The starting design was an antibody Fv, a pair of heavy and light variable domains, directed at an LptE family protein from Cytophagales.

Target sequence: MTINNFTLQTAGGPANLPLDLTERLKEYYQRYTNLKVIPSGGDLVLEGAIAGYDLVAVAPTATDQAGLNRLQITVQVRFTNNKDDTKSFEQPFSFYQDFPQNQTLSQNESRLVPKILDQIILDVFNKTAADW

Starting design: VH: DVQLQESGPSLVKPSQTLSLTCSVTGDSVSSNSWSWIRKFPGNRLEYMGYVSNNGSPRYNPSLKSRISITRDTSKNQYYLDLNSVTTEDTATYYCANFGLIYWGQGTLVTVSA VL: DIVLTQSPATLSVTPGNSVSLSCRASQSVRDFLHWYQQKSHESPRLLIKYADIRESGIPSRFRGRGRGTRFRLSINSVETEDFGMYFCQQVYSSPRTFGGGTKLEIK

Computed backbone of the complex, before any changes:
Amino acid sequence: MTINNFTLQTAGGPANLPLDLTERLKEYYQRYTNLKVIPSGGDLVLEGAIAGYDLVAVAPTATDQAGLNRLQITVQVRFTNNKDDTKSFEQPFSFYQDFPQNQTLSQNESRLVPKILDQIILDVFNKTAADW
Amino acid sequence: DVQLQESGPSLVKPSQTLSLTCSVTGDSVSSNSWSWIRKFPGNRLEYMGYVSNNGSPRYNPSLKSRISITRDTSKNQYYLDLNSVTTEDTATYYCANFGLIYWGQGTLVTVSA
Amino acid sequence: DIVLTQSPATLSVTPGNSVSLSCRASQSVRDFLHWYQQKSHESPRLLIKYADIRESGIPSRFRGRGRGTRFRLSINSVETEDFGMYFCQQVYSSPRTFGGGTKLEIK
Repeated sequence: MTINNFTLQTAGGPANLPLDLTERLKEYYQRYTNLKVIPSGGDLVLEGAIAGYDLVAVAPTATDQAGLNRLQITVQVRFTNNKDDTKSFEQPFSFYQDFPQNQTLSQNESRLVPKILDQIILDVFNKTAADW
Repeated sequence: DVQLQESGPSLVKPSQTLSLTCSVTGDSVSSNSWSWIRKFPGNRLEYMGYVSNNGSPRYNPSLKSRISITRDTSKNQYYLDLNSVTTEDTATYYCANFGLIYWGQGTLVTVSA
Repeated sequence: DIVLTQSPATLSVTPGNSVSLSCRASQSVRDFLHWYQQKSHESPRLLIKYADIRESGIPSRFRGRGRGTRFRLSINSVETEDFGMYFCQQVYSSPRTFGGGTKLEIK
């Protein structure tokens, strides 16, 4: 399996986010599969981009008088199975975490980004799992 | 500040190859992924494909046998080649980044005898 | 390919009134749908990404809604600069596809 470096395709987000995602993906596949992660020439190829890094306000509900901020990360993923192209795909994956509106993104970013990436990685892994 | 500009011929004869260049400033062609989109008469848009940061292309299946998207990192440019054109390939061609946030101004290419 | 059907094809409105544009997908695209505006002699401009998130610099009178197969773009109190073409695009399944467009014109 080859995991190519992800790119930053959005205006926002930490500059190291693509590298962080790439290394977390490599670590996850090494830890939870028997696949050998190699620099190039893998039968399975995973690659993509950070396509979105968005901070939005979440309106209060009738039962919640305090508003939230939402950090949403979207990753475009391309997966190529060189042995069976019918298993190849290209699709986005996204997840979010909310935090109180009285707090800034900078206060929460280092805590929330790993949680968001972990779920995105799990979703990507589950989508690819049928191939081994 | 990312800017893209299309260049190439405005008239191509049927059966020839349509070749366009996109010049990128404000970002590196080798660091990102880059797209081609076309708009037909009658306002129909078609996503043609892209070239990834490692030079690997992906194409719309409707064009797969005829399309090539390549790049030259030393010139900071990427290219569209569309083979065996017909009058149905007459369109305005746009280059854009992968996220379709930054677009070129578009270039009209007419396919006519 | 996922087909996106936009309706109406043309929408005539007096400035100051509000409008709603429809986009329907042939199968679920979850929330992976974008909206673009294209004015005459200009390139497309991203308005709304991921169904309901405004791109930076887009006025708050533009609002996106929807999930799955049914999406709407609302423009509250249409301004004269808003007239032009509007396209939806799905980015869920390859190839990415666009709707046929809605022309917003002055009544």

Every structure here was a computer model and every binding outcome a prediction drawn from those models, with nothing measured. Residues are numbered sequentially along each chain, not by an antibody numbering scheme.

The Fv sat across several target strands and a loop near the target's N-terminus. Along that loop, heavy Asn53 rested on target Thr7 and heavy Asn32 on Gln9, while heavy Phe98 lay against both Gln9 and Gln76. CDR-H2 faced a charged patch, with hydrogen bonds from heavy Asn54 to target Glu47, heavy Ser56 to Arg78, and heavy Tyr50 to Arg78 and Glu90. Heavy Arg58 lay beside target Arg78 and hydrogen-bonded to Thr80.

Light Phe32 covered target Pro92, Phe93 and Ser94. Light Tyr50 met target Thr74, light Ile53 leaned on Asp54 and Val56, and light Lys49 formed a salt bridge with Asp54. Each candidate was built from, and compared with, the best design so far, called the parent.

## Candidate 1: light 32 and 92

The candidate with methionine in place of both light Phe32 and light Tyr92 was predicted to lose much of its affinity. Phe32, in CDR-L1, had covered target Pro92 through Ser94, while Tyr92, in CDR-L3, only grazed target Glu90 through Pro92. The changed Fv could not be placed reliably on the target. Flexible methionines may fit this stretch of strand less well than flat rings, though neither substitution could be blamed separately.

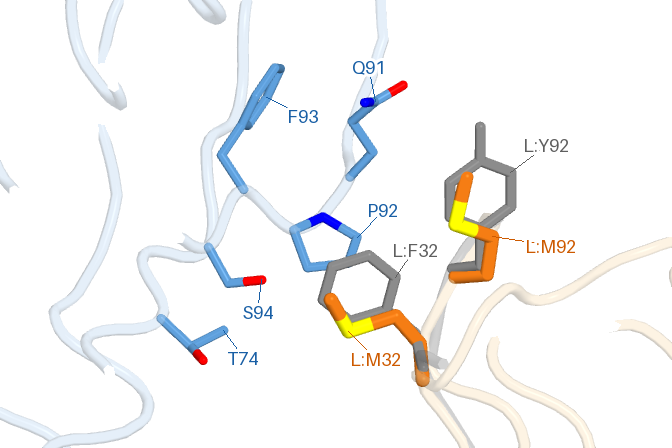
Methionine in place of light Phe32 and Tyr92 near target Gln91, Pro92, Phe93 and Ser94, with old side chains gray, new ones orange and target residues blue. The close-ups each come from a single predicted structure, whose polar contacts are dashed; the text goes by what most predictions agree on, which may be fewer bonds.

## Candidate 2: heavy 32 and 98

For methionine in place of heavy Asn32 and lysine in place of heavy Phe98, the computed result was much weaker binding. Both original residues had rested on target Gln9, and Phe98 also reached Gln76 from CDR-H3. No dependable binding arrangement emerged. The pair traded a small amide for a longer nonpolar chain and a ring for a charge, and either could have spoiled the fit against these neutral glutamines.

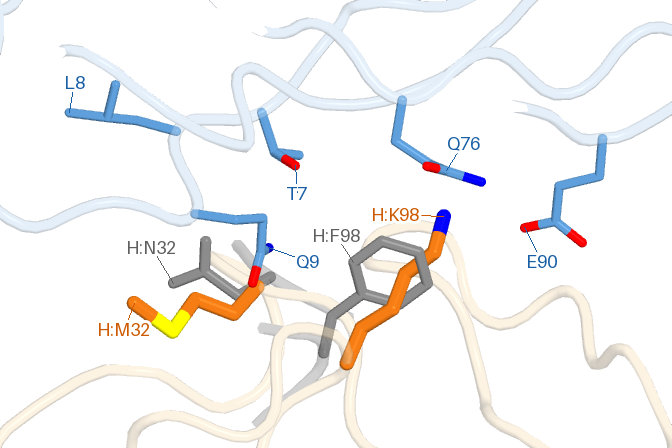
Methionine in place of heavy Asn32 and lysine in place of heavy Phe98, laid onto the parent's pose near target Thr7, Gln9 and Gln76.

## Candidate 3: heavy 58 and light 94

With serine in place of heavy Arg58 and proline in place of light Ser94, the Fv was expected to bind better. Arg58 had hydrogen-bonded to target Thr80, but it also held a positive charge against target Arg78. Ser58 gave up those contacts and hydrogen-bonded to target Glu90. In CDR-L3, Pro94 settled against the same glutamate, which Ser94 had only brushed, and light Tyr92 came to rest on target Pro92.

Relief of charge repulsion and a closer fit around Glu90 were both plausible contributors. The two substitutions were carried forward together in the new parent.

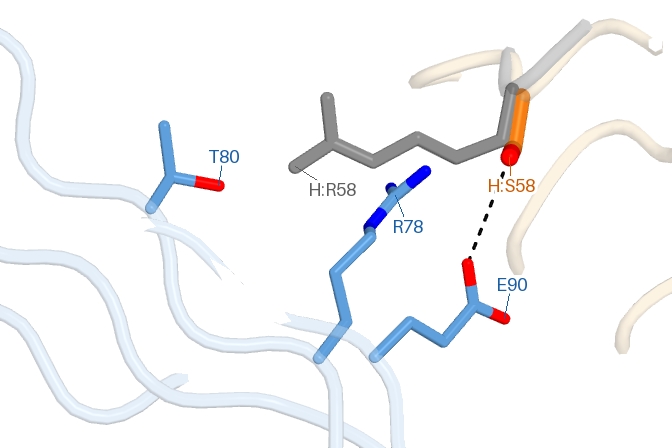
Serine in place of heavy Arg58, with target Arg78, Thr80 and Glu90.

## Candidate 4: heavy 101

Glutamate in place of heavy Ile101 was assessed against the new parent, and its predicted binding was judged far worse. This CDR-H3 isoleucine had made only glancing contact with target Gln9 and Thr10, yet with glutamate the Fv found no convincing position on the target. Such light contact did not explain the loss. The isoleucine may have supported the shape of its own loop, or a charge may have been costly in that spot.

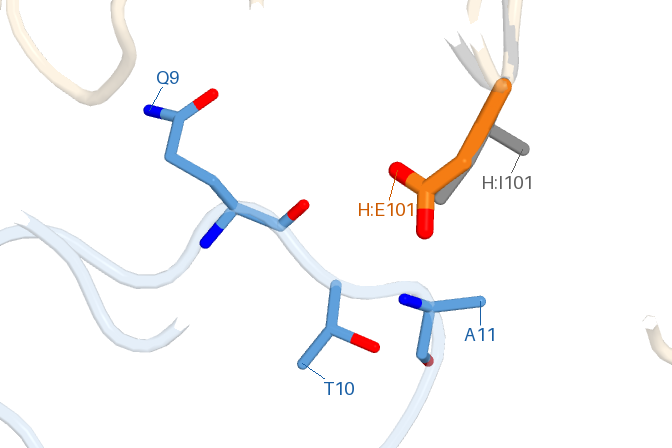
Glutamate in place of heavy Ile101, laid onto the parent's pose near target Gln9, Thr10 and Ala11.

## Candidate 5: light 49

The candidate with asparagine in place of light Lys49 was predicted to suffer a large drop in affinity. The lysine, a framework residue just before CDR-L2, had paired with target Asp54. Asparagine is shorter and neutral, so it could not supply that salt bridge, and the modelled complex became uncertain. As this was the only substitution, it suggested that the charge pair helped anchor the light chain.

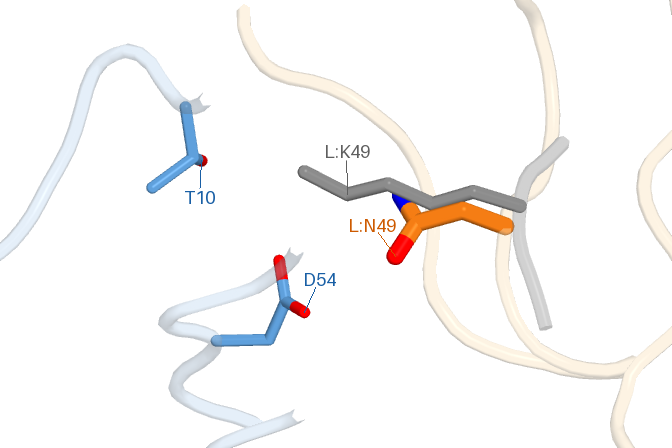
Asparagine in place of light Lys49, with target Thr10 and Asp54.

## Candidate 6: heavy 102

Computed binding with tryptophan in place of heavy Tyr102 was essentially unaltered. Neither ring kept steady contact with the target from this position at the end of CDR-H3. The extra aromatic surface apparently had nothing to engage, and the parent was retained.

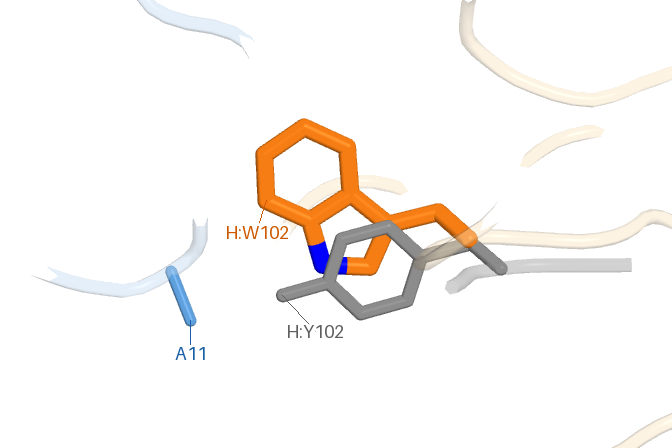
Tryptophan in place of heavy Tyr102, with target Ala11.

## Candidate 7: heavy 50

With leucine in place of heavy Tyr50, the Fv was expected to bind far worse. In the parent, this CDR-H2 tyrosine lay against target Arg78 and Glu90 and hydrogen-bonded to the glutamate. The leucine version gave no trustworthy pose. Leucine has neither a flat ring nor a hydroxyl, which suggested that this charged patch needed more than hydrophobic bulk.

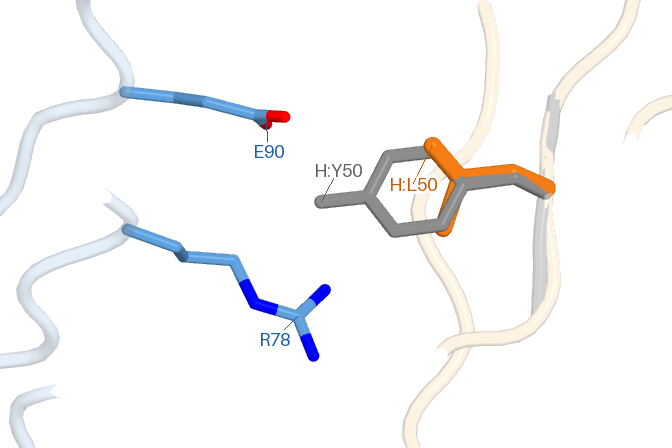
Leucine in place of heavy Tyr50, laid onto the parent's pose beside target Arg78 and Glu90.

## Candidate 8: heavy 56 and light 32

Tryptophan in place of heavy Ser56, together with threonine in place of light Phe32, was judged far worse than the parent in predicted binding. Ser56 had held target Arg78 through side-chain and backbone hydrogen bonds, and Phe32 had rested on target Pro92 and Ser94. Where this candidate would sit remained unresolved. Tryptophan could have crowded a close polar contact, and threonine could have left the proline uncovered, but the two effects were not separable.

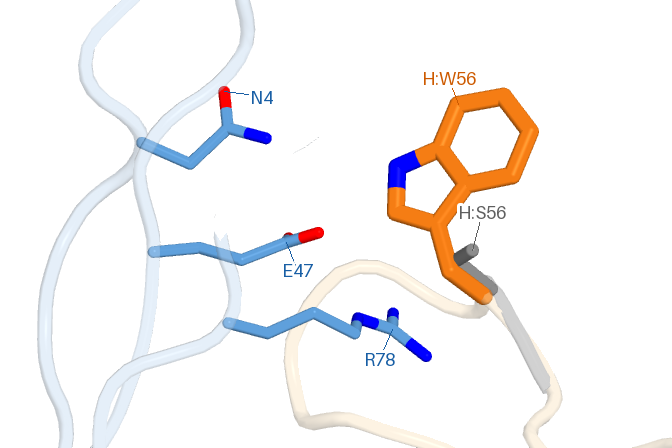
Tryptophan in place of heavy Ser56, laid onto the parent's pose near target Asn4, Glu47 and Arg78.

## Candidate 9: heavy 53

The candidate with histidine in place of heavy Asn53 was predicted to lose a great deal of affinity. The asparagine had lain against target Thr7 and hydrogen-bonded to the backbone of target Asn5. Histidine kept the Thr7 contact but not the bond. Farther away, heavy Phe98 lost contact with target Gln9, and light Tyr50 lost a hydrogen bond to the backbone of target Ala51. Changes in both chains suggested that the larger ring had nudged the whole Fv out of position.

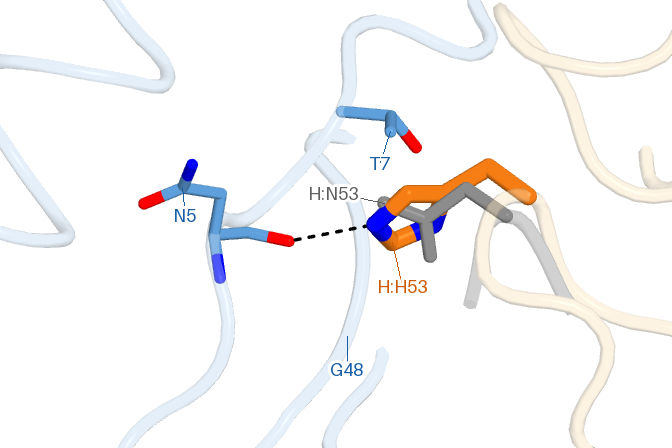
Histidine in place of heavy Asn53, with target Asn5, Thr7 and Gly48.

## Candidate 10: heavy 98 and 101

For asparagine in place of heavy Phe98 and serine in place of heavy Ile101, the computed result was much weaker binding. Phe98 had lain against target Gln9 and Gln76, with Ile101 skimming Gln9 and Thr10. With both made smaller and polar, the Fv could not be docked with any certainty. Taken with candidates 2 and 4, this suggested that CDR-H3 needed its hydrophobic side chains, although Phe98 was never changed alone.

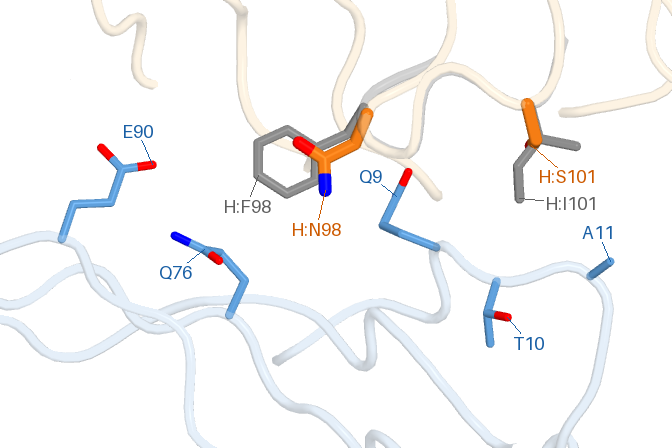
Asparagine in place of heavy Phe98 and serine in place of heavy Ile101, laid onto the parent's pose near target Gln9, Thr10 and Gln76.

## Candidate 11: heavy 50 and light 32

With threonine in place of heavy Tyr50 and tryptophan in place of light Phe32, the Fv was expected to bind far worse. The original rings had met target Arg78 and Glu90, and target Pro92 and Ser94, respectively. No reliable complex was obtained to show new contacts. Threonine has a hydroxyl but probably lacked the reach to put it at Glu90. Since replacing heavy Tyr50 alone had already been damaging, the result said little about tryptophan at light 32.

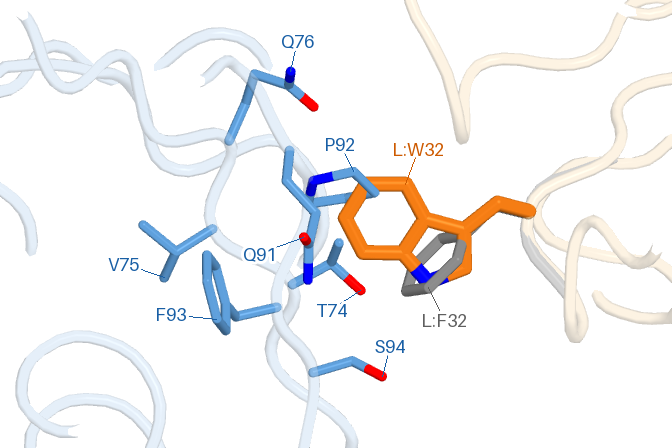
Tryptophan in place of light Phe32, laid onto the parent's pose near target Thr74, Pro92, Phe93 and Ser94.

## Candidate 12: light 31 and 94

Glutamate in place of light Asp31, with serine in place of light Pro94, was judged about equivalent to the parent in predicted binding. Asp31 had made no lasting contact, and the longer glutamate just reached target Ser94. Restoring serine at light 94 loosened the contact with target Glu90 to a graze. This hinted that heavy Ser58 had mattered more than the proline in candidate 3, although Glu31 could have masked a small loss. Neither substitution was kept.

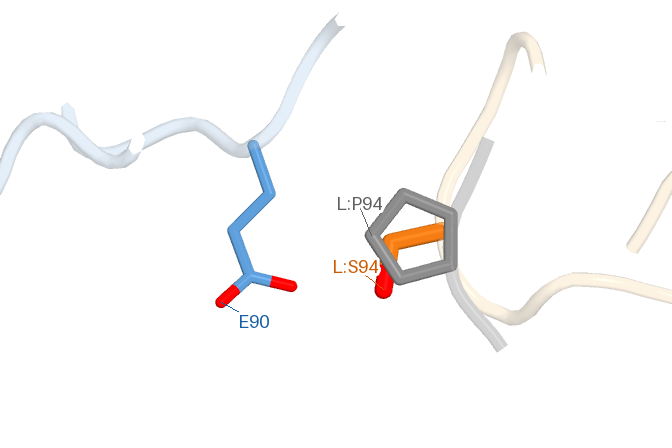
Serine in place of light Pro94, with target Glu90.

## Candidate 13: heavy 33

The candidate with tryptophan in place of heavy Ser33 was predicted to gain substantially in affinity. From CDR-H1, the serine had scarcely reached target Gln9. Tryptophan lay against Gln9, Gly48 and Gln76, spanning the target's loop and strands. Glycine has no side chain and leaves room for a broad ring, while glutamine amides can lie along an aromatic face, so the indole probably filled space that serine had left empty.

Heavy Phe98 lost its contact with target Gln9 but kept Gln76, a trade that appeared well worth making. This candidate became the parent.

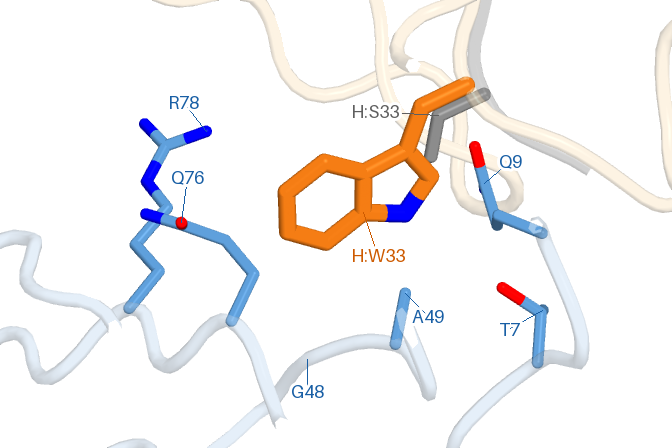
Tryptophan in place of heavy Ser33, with target Gln9, Gly48, Gln76 and neighbouring residues.

## Candidate 14: heavy 31

Computed binding with aspartate in place of heavy Ser31 was about the same as the parent's. The serine had brushed target Thr7, and aspartate brushed Thr7 and Gln9 without forming a firm interaction. This edge of CDR-H1 seemed to tolerate a charge without benefiting from it, and the substitution was not kept.

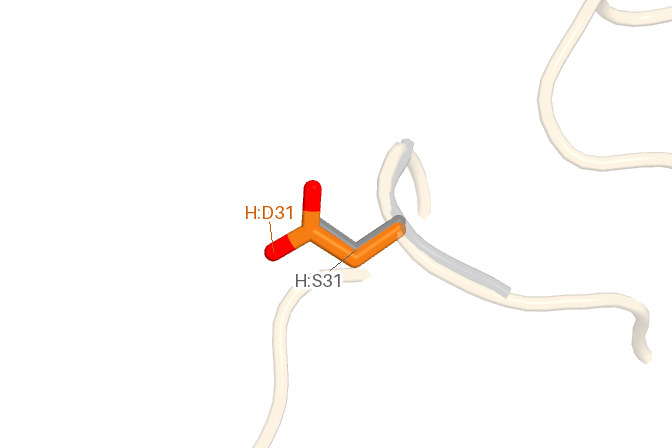
Aspartate in place of heavy Ser31, with no target residue close enough to be drawn.

## Candidate 15: heavy 33 and light 32

With aspartate in place of heavy Trp33 and leucine in place of light Phe32, the Fv was expected to bind far worse. The pair removed the ring lying on target Gln9, Gly48 and Gln76 and the one covering target Pro92 and Ser94, and no well-defined complex remained. The Fv had docked with a small serine at heavy 33, so lost bulk there was probably not the whole explanation. The new charge, the leucine or both may have added to the damage.

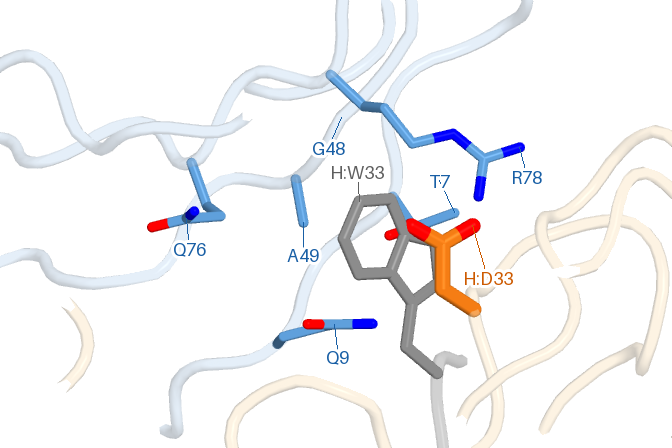
Aspartate in place of heavy Trp33, with target Gln9, Gly48, Gln76 and neighbouring residues.

## The resulting design

The best design was candidate 13, with tryptophan in place of heavy Ser33, serine in place of heavy Arg58 and proline in place of light Ser94. It was predicted to bind far better than the starting design, and its interface was modelled with confidence.

Final design: VH: DVQLQESGPSLVKPSQTLSLTCSVTGDSVSSNWWSWIRKFPGNRLEYMGYVSNNGSPSYNPSLKSRISITRDTSKNQYYLDLNSVTTEDTATYYCANFGLIYWGQGTLVTVSA VL: DIVLTQSPATLSVTPGNSVSLSCRASQSVRDFLHWYQQKSHESPRLLIKYADIRESGIPSRFRGRGRGTRFRLSINSVETEDFGMYFCQQVYSPPRTFGGGTKLEIK

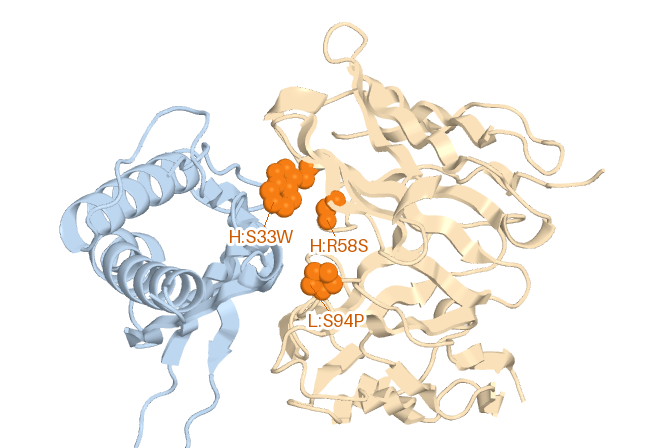
The whole final complex, with the target pale blue, the binder pale orange and the side chains that differ from the start shown as orange spheres.

## What the target wanted

The predictions favored a large aromatic side chain at heavy 33, where tryptophan spanned target Gln9, Gly48 and Gln76. Around target Arg78 and Glu90, they favored neutral hydrogen-bonding residues: tyrosine at heavy 50 and, on the evidence of paired substitutions, serine at heavy 56 and 58. Single substitutions also supported keeping the compact asparagine at heavy 53 beside target Asn5 and Thr7, the lysine at light 49 opposite target Asp54, and the isoleucine at heavy 101.

Phenylalanine at heavy 98, against target Gln76, and at light 32, over target Pro92, looked prudent to keep, although each was only ever replaced alongside another residue. Heavy 31 and 102 and light 31 and 94 tolerated the changes tried.

The predictions argued against a positive charge at heavy 58 beside target Arg78, charged or small polar replacements for the hydrophobic residues of CDR-H3, and extra bulk at the close polar contacts of CDR-H2. Added size paid off where there appeared to be space to fill and target surface within reach.